# Sequence changes in a minibinder against a NifU-like protein

The target was a NifU-like protein from Actinomycetes.

Target sequence: MGSVAEELVAQFDTMVRRDGGAVRLVSEGPDRIEVAYRPGSAGPDCSDDVCVLPQNELATLMAETLGRRSPGTELVVTVAP

Starting minibinder sequence: MSESETEKTFHRILKMMAKLILAIRRGRKRMSEEKIEEILEKIEKEIEKILEELDPRQIRLFKTLFELLADLLGSKKLRKIYEKLKKKA

The predicted pose of the binder on its target:
């Protein structure tokens, strides 16, 4: 894995994979990273009311992580099928 | 623990950490210090169950979420969990 964007996407894709979700890199620019998030579905392993992270919650976690690694870079998270 | 059960536990821990981070960001008044400690103890116990079976990528993801928690809570609250992760990593 080379870039900060690629590593960020790989980590959060791992987080949502068991729910059937996916995170993929759409574009990477000098000050902006765009990712697509396909939310998963609730599975039998889910133990609370919200097992699948809504887009805004995933975006919050990803943005906080990106801010630690590449301050000043904008993150855009779009829901895609 | 079987590989499937390890993956279930790993995912559960990730969700517990993520939900804790998000809850604290919404406001500490919604979650008492006692409740935060209770959740951290649960996370610690669940990590202990699978720590020997985690690969480096899984450990890195735990550390990523711990960094977010440390920003919110201070490193003193996380010391016990840090010590366990250091022993394996």
């Amino acid at each position: 894995m080379g870039s900060v964007a690629e590593e960020l996407v790989a980590q959060f894709d791992t987080m949502v994979r068991r729910d059937g979700g996916a995170v993929r890199l759409v574009s990477e620019g000098p000050d902006r990273i765009e990712v697509a998030y396909r939310p998963g579905s609730a599975g039998p392993d889910c133990s609370d009311d919200v097992c699948v992270l809504p887009q805004n919650e995933l975006a919050t976690l990803m943005a906080e992580t990106l801010g630690r690694r590449s301050p000043g870079t904008e993150l855009v998270v779009t829901v895609a099928p | 623990m079987s590989e499937s059960e390890t993956e279930k536990t790993f995912h559960r821990i990730l969700k517990m950490m993520a939900k804790l981070i998000l809850a604290i960001r919404r406001g500490r008044k919604r979650m008492s210090e006692e409740k935060i400690e209770e959740i951290l103890e649960k996370i610690e116990k669940e990590i202990e169950k699978i720590l020997e079976e985690l690969d480096p990528r899984q450990i890195r993801l735990f550390k990523t979420l711990f960094e977010l928690l440390a920003d919110l809570l201070g490193s003193k609250k996380l010391r016990k969990i840090y010590e366990k992760l250091k022993k394996k990593a």

All structures and binding outcomes described here came from computation rather than experiment.

## 1. E7K+R26E

The first mutant carried E7K+R26E, and its predicted binding was diminished. Binder Arg26, in helix 1, had formed a salt bridge with target Glu57, whereas glutamate made no lasting contact and may have been repelled. Binder position 7 only grazed target Arg18 with either side chain, making R26E the likelier cause, although the changes were not separated. The starting design remained the template, the best design so far and the basis for the next mutant.

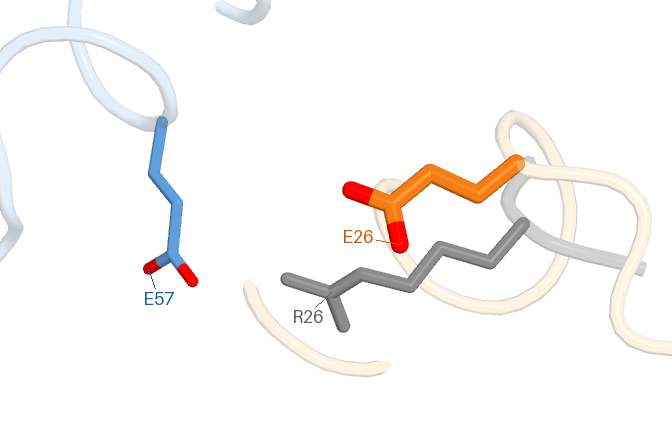
R26E beside target Glu57, with the old side chain in gray, the new one in orange and the target in blue. The close-ups each come from a single predicted structure, whose polar contacts are dashed; the text goes by what most predictions agree on, which may be fewer bonds.

## 2. R26K

With R26K introduced, the predicted affinity held about steady. Lysine preserved the positive charge and the salt bridge to target Glu57, which probably explained the tolerance. Elsewhere, binder Lys15 exchanged its hydrogen bond to the backbone of target Cys51 for packing against that residue. The change was not adopted.

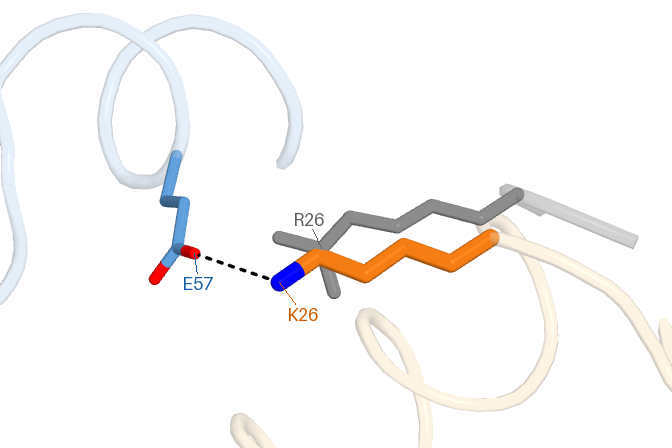
R26K shown with target Glu57.

## 3. A18F+I21F

A18F+I21F was predicted to give a worse binder. Binder Ala18 had scarcely reached target Leu61, whereas Phe18 lay against target Met15 and Leu53. Binder Phe21 kept the isoleucine's contact with target Leu61 and added Thr60. However, the binder shifted: its Lys15 lost both a salt bridge to target Asp19 and the hydrogen bond to Cys51, and its Leu22 left target Thr60. The two rings may have been too bulky for the original arrangement, and neither was kept.

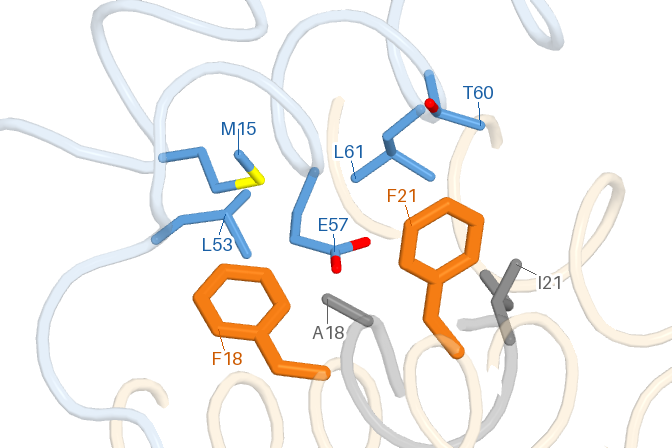
A18F+I21F among target Met15, Leu53, Glu57, Thr60 and Leu61.

## 4. S4D+K8R+L14S

Owing to S4D+K8R+L14S, the modelled interaction was reinforced. Binder Ser4 had only brushed target Arg18, but aspartate formed a salt bridge with it. Binder Arg8, like the lysine before it, rested on target Asp45, and it now also packed against target Arg18 despite their shared charge. L14S gave up most of a contact with target Met15. Elsewhere, binder Phe10 replaced binder Leu61 against target Thr14, and binder Glu67 lost its packing with target Arg68.

The new salt bridge was a plausible source of the gain, but no change was tested alone. All three passed into the new template.

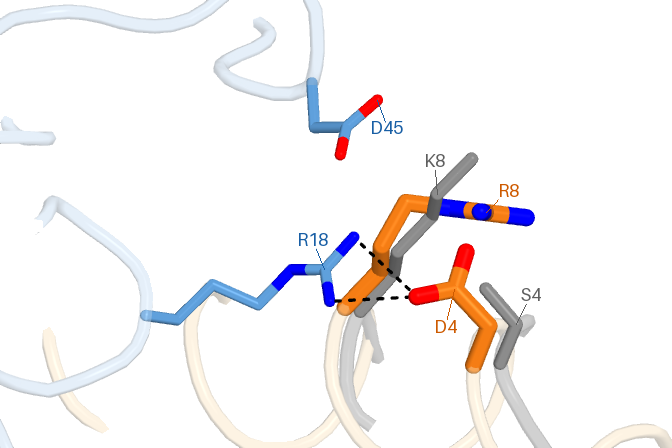
S4D and K8R with target Arg18 and Asp45.

## 5. A18I

The A18I mutant was expected to bind far less avidly than the template. Alanine had sat just within reach of target Met15 and Leu61. Isoleucine packed against Met15, but binder Lys15, Ile21 and Leu22 lost their respective contacts with target Leu53, Leu61 and Thr60. Together with the phenylalanine mutant, this single change suggested that position 18 had to stay small for its neighbours to reach the target. Alanine was retained.

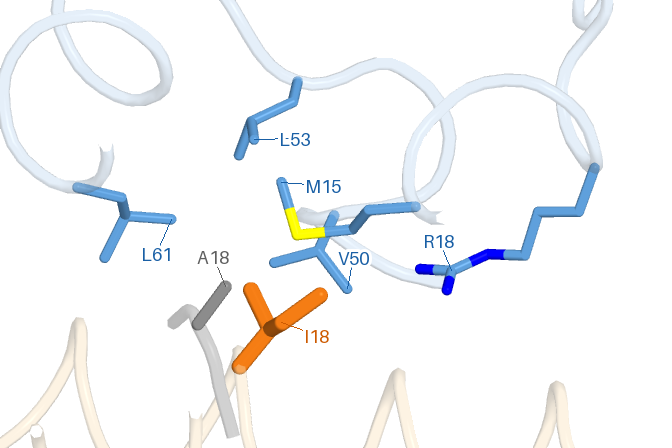
A18I amid target Met15, Arg18, Val50, Leu53 and Leu61.

## 6. R12V+L65A+L68I

When R12V+L65A+L68I was examined, computed binding was greatly diminished. Binder position 12 had no stable contact before or after. In helix 3, L65A removed packing against target Met15, while Ile68 kept the leucine's contact with target Glu64 and added Arg68. Binder Leu61 also left target Met15, and binder Thr64 lost its hydrogen bond to target Gln11. Reduced hydrophobic cover over the methionine was a reasonable explanation, which new contacts from binder Ser14, Ala18 and Arg57 apparently could not offset. The template was unchanged.

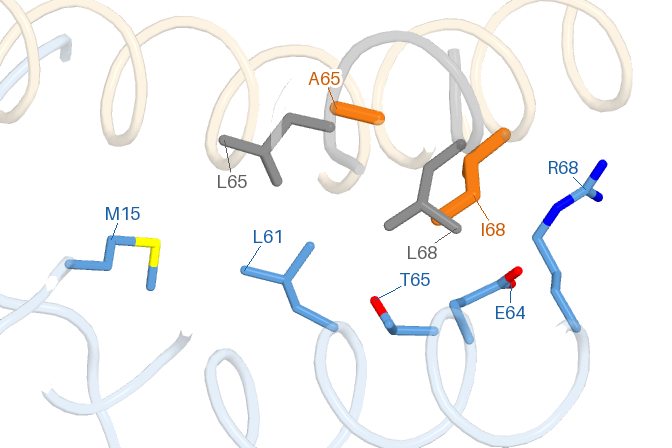
L65A and L68I facing target Met15, Leu61, Glu64, Thr65 and Arg68.

## 7. T64E+E67K

With T64E+E67K in place, the predicted affinity fell. Binder Thr64 had hydrogen-bonded to target Gln11 and Arg69 and touched Thr65, and glutamate replaced these contacts with a salt bridge to Arg69. E67K turned a salt bridge with target Arg68 into packing between two positive side chains. Either loss could have been responsible, and the pair was discarded.

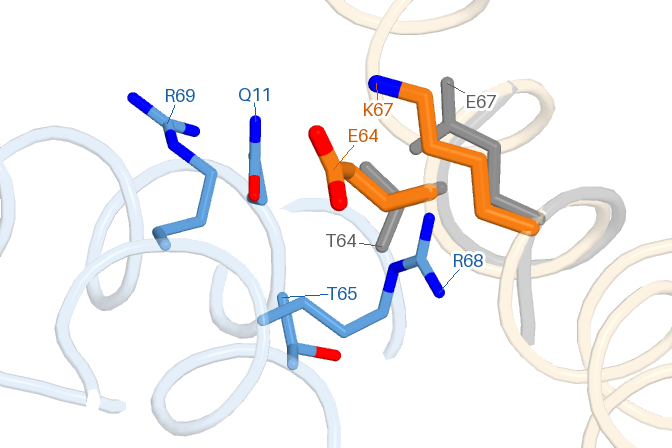
T64E+E67K opposite target Gln11, Thr65, Arg68 and Arg69.

## 8. L22V+L68Y

L22V+L68Y yielded what was predicted to be a much worse binder. Binder Leu22 had spanned target Glu57, Thr60 and Leu61, but the shorter valine reached only Glu57. Binder Tyr68 lay against target Glu64, as leucine had. Although some contacts appeared elsewhere, binder Arg25 and Leu65 lost packing with target Glu64 and Met15, respectively, and binder Thr64 lost its bond to target Gln11. Shrinking one leucine while enlarging the other may have unsettled both helices. Both leucines stayed in the template.

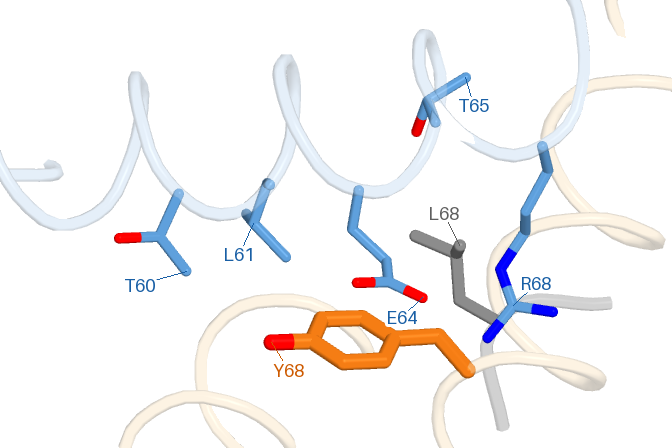
L68Y near target Thr60, Leu61, Glu64, Thr65 and Arg68.

## 9. R57T

As a result of R57T, the computed interaction was strengthened. Binder Arg57, in helix 3, had placed its positive charge near target Arg17. The small, neutral threonine instead settled against target Ala10 and Gln11, and binder Arg60 gained packing with that glutamine. Relief of repulsion and a closer fit probably both contributed. This mutant became the template.

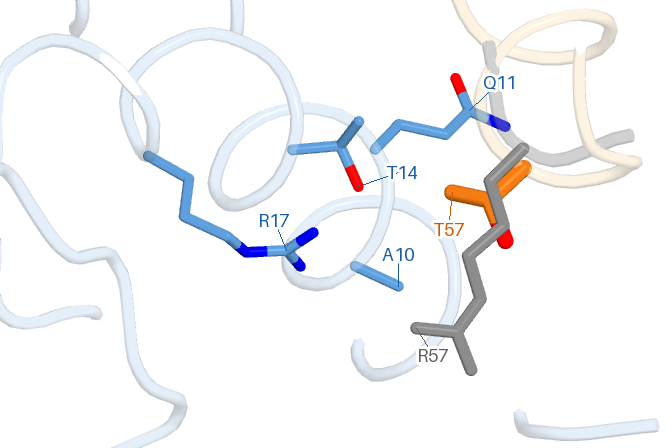
R57T with target Ala10, Gln11, Thr14 and Arg17.

## 10. D4N+R60Q

The D4N+R60Q mutant was predicted to bind about as well as the template. At binder position 4, a hydrogen bond to target Arg18 replaced the salt bridge. Binder Gln60 stayed against target Gln11 but lacked the arginine's salt bridge to target Glu7. Neither charge therefore seemed essential when an amide maintained contact. The changes were not carried forward.

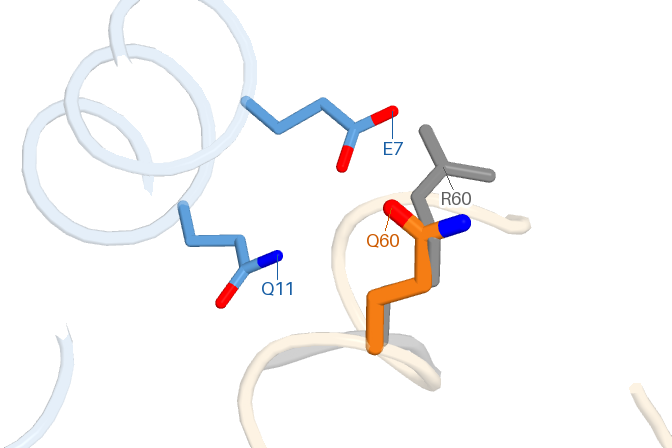
R60Q beside target Glu7 and Gln11.

## 11. R26K+K29R+L69I

The next mutant, R26K+K29R+L69I, left predicted binding essentially unaffected. Binder positions 29, in a loop, and 69, in helix 3, made no persistent target contact in either form. This time binder Lys26 did not hold the salt bridge to target Glu57, implying that the bridge was dispensable and that its loss alone was unlikely to explain the first mutant. The template stood.

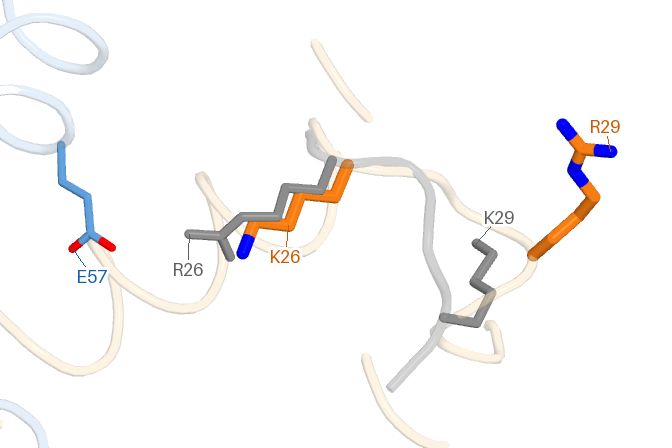
R26K and K29R shown with target Glu57.

## 12. H11W+A18M+R60N

With H11W+A18M+R60N introduced, the predicted affinity fell sharply. In the template, binder His11 had hydrogen-bonded to the backbone of target Thr14 and packed against Met15 and Arg18, while binder Arg60 engaged target Glu7 and Gln11. The mutant could not be placed reliably on the target, so no new contacts were available to explain the result. Crowding at binder position 18 would have matched the earlier enlargements there, but the other changes could not be excluded. None was kept.

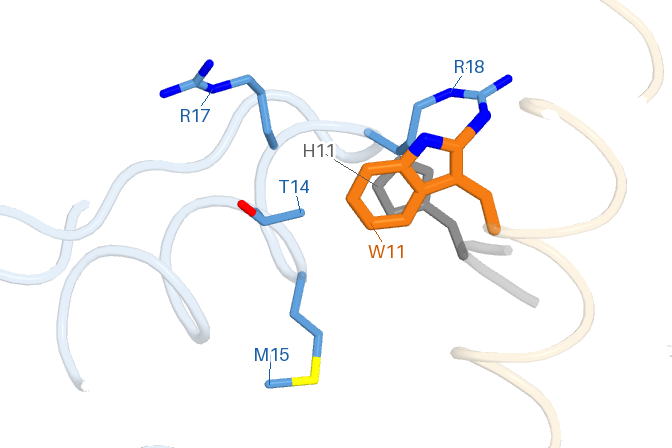
H11W with target Thr14, Met15, Arg17 and Arg18.

## 13. D4T+H11W+T57K

D4T+H11W+T57K was computed to be a far poorer binder. Binder Thr4 hardly reached target Arg18, with which aspartate had paired. Binder Trp11 lay against target Arg18, Cys46 and Cys51, giving up the histidine's contacts with Thr14 and Met15. T57K sacrificed packing with target Ala10 and Gln11 and returned a positive charge to the vicinity of target Arg17, while binder Arg60 came away from Gln11. This resembled a reversal of R57T, though all three changes may have contributed, and all were dropped.

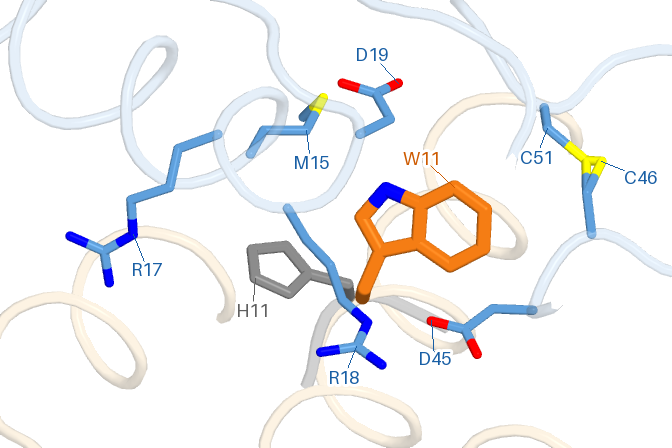
H11W among target Met15, Arg17, Arg18, Asp19, Asp45, Cys46 and Cys51.

## 14. H11Y

Under H11Y, the modelled strength of the interaction was largely undisturbed. Tyrosine preserved the histidine's hydrogen bond to the backbone of target Thr14 and its packing with Met15 and Arg18. It added a hydrogen bond to target Arg18 and contacts with Val16 and Arg17. The contacts did not reveal why this broader footprint brought no gain, and the template kept histidine.

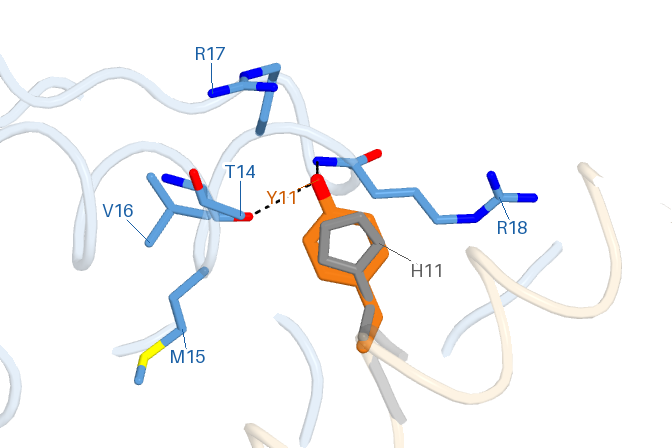
H11Y alongside target Thr14, Met15, Val16, Arg17 and Arg18.

## 15. F10L+L61W+L68A

The F10L+L61W+L68A mutant was expected to bind much less avidly than the template. Binder Phe10 had rested on target Thr14, binder Leu61 on target Gln11 and Met15, and binder Leu68 on target Glu64. No trustworthy bound arrangement emerged for the mutant, leaving the cause uncertain. Tryptophan may have overfilled its site while the two smaller residues left gaps. The mutant was set aside.

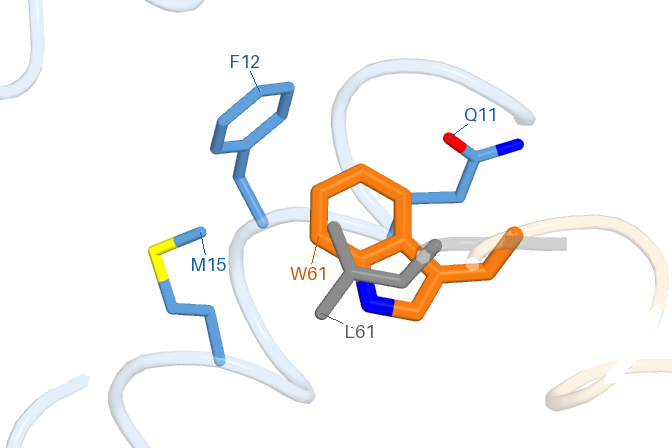
L61W laid onto the template's pose, with target Gln11, Phe12 and Met15.

## 16. H11Y+R12I

When H11Y+R12I was examined, predicted binding was enhanced. Binder Arg12 had only skimmed target Asp49, whereas isoleucine packed against the hydrophobic target Val50, as binder Lys15 now did too. Binder Tyr11 left the histidine's site at target Thr14 and Met15, lying against target Arg18, Asp19, Asp45 and Val50 and hydrogen-bonding to Asp19.

Because H11Y alone had been neutral on the same template, R12I made the difference, either directly or by helping tyrosine reach the target's loops. Isoleucine was not tested without tyrosine. Both entered the template.

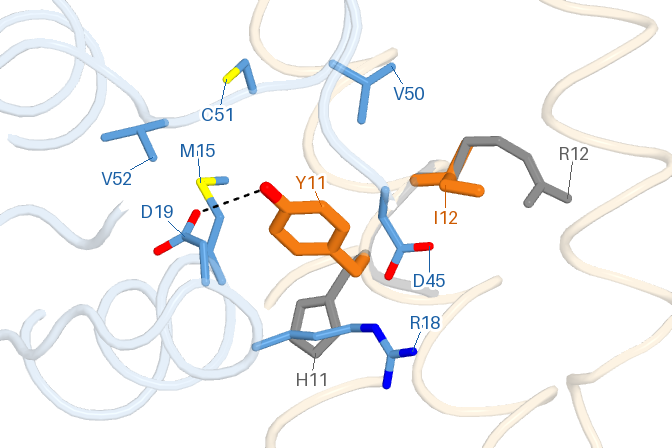
H11Y+R12I with target Met15, Arg18, Asp19, Asp45, Val50, Cys51 and Val52.

## 17. R26Y+T57A

With R26Y+T57A introduced, the computed affinity dropped steeply. Binder Arg26 had by now only marginal contact with target Glu57, and tyrosine gained packing with target Thr60 and a hydrogen bond to Glu64. Binder Thr57, however, had covered target Ala10, Gln11 and Thr14, while alanine merely grazed Thr14. Binder Tyr11, Arg25 and Arg60 also lost packing with target Val50, Thr60 and Gln11, respectively. These losses apparently outweighed the gains, although the share of each change was unresolved. Neither was adopted.

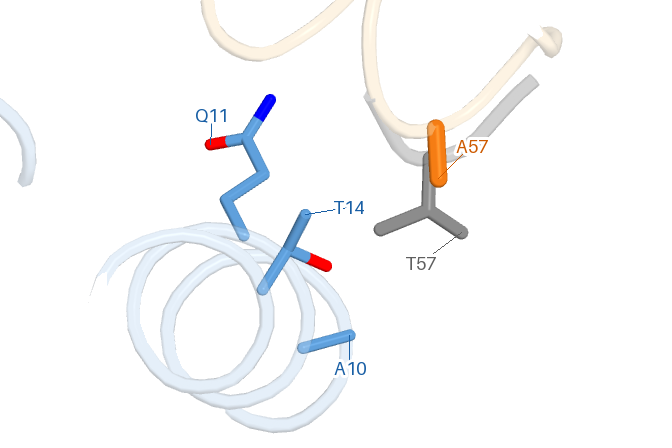
T57A facing target Ala10, Gln11 and Thr14.

## 18. K29R

K29R was predicted to be a roughly neutral change. Neither lysine nor arginine at this binder loop position engaged the target consistently, and the charge was conserved, so there was little reason for binding to differ. Lysine was retained.

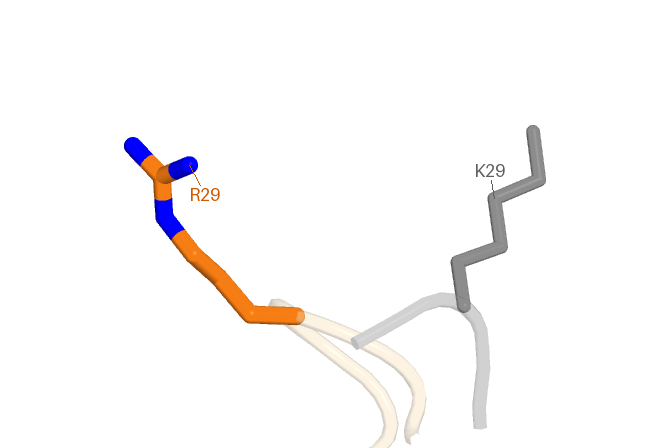
K29R, with the template laid onto the mutant's pose and no target residue near enough to be drawn.

## The final design and the preferences of the target

The best design overall was mutant 16, which carried S4D+K8R+H11Y+R12I+L14S+R57T relative to the start. It was predicted to bind far better than the starting design, and its interface was modelled with confidence.

Final minibinder sequence: MSEDETERTFYIISKMMAKLILAIRRGRKRMSEEKIEEILEKIEKEIEKILEELDPTQIRLFKTLFELLADLLGSKKLRKIYEKLKKKA

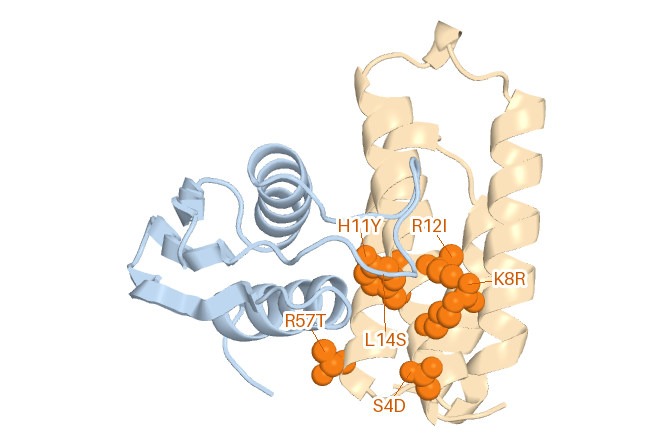
The final complex, with the target in pale blue, the binder in pale orange and side chains that differ from the start as orange spheres.

The predictions favoured a hydrophobic centre shared between binder helices 1 and 3. Binder Ile21 and Leu22 covered target Leu61, binder Leu61 and Leu65 covered target Met15, and binder Phe10 and Leu68 met target Thr14 and Glu64, respectively. Mutants that altered these residues all fared worse, although each carried several changes. Position 18 appeared to need a side chain as small as alanine. At the edges, the favoured choices were a compact, neutral threonine at position 57, against target Ala10, Gln11 and Thr14, and tyrosine at 11 paired with isoleucine at 12, against target Asp19 and Val50.

Around this centre, the preferred design offered complementary polar groups. Binder Arg8, Lys15, Lys19 and Arg25 paired with target Asp45, Asp19, Glu57 and Glu64, respectively. Binder Glu67 and Asp71 met target Arg68, binder Asp4 met target Arg18, and binder Thr64 hydrogen-bonded to target Gln11 and Arg69. Amides were tolerated at positions 4 and 60, as was either lysine or arginine at 26 and 29.

The predictions argued against added bulk at position 18, trimming the central leucines, and placing like charges opposite target Arg17, Glu57 or Arg68. They also favoured judging each side chain by its effect on the whole interface, since a new local contact often came with the loss of others and weaker predicted binding.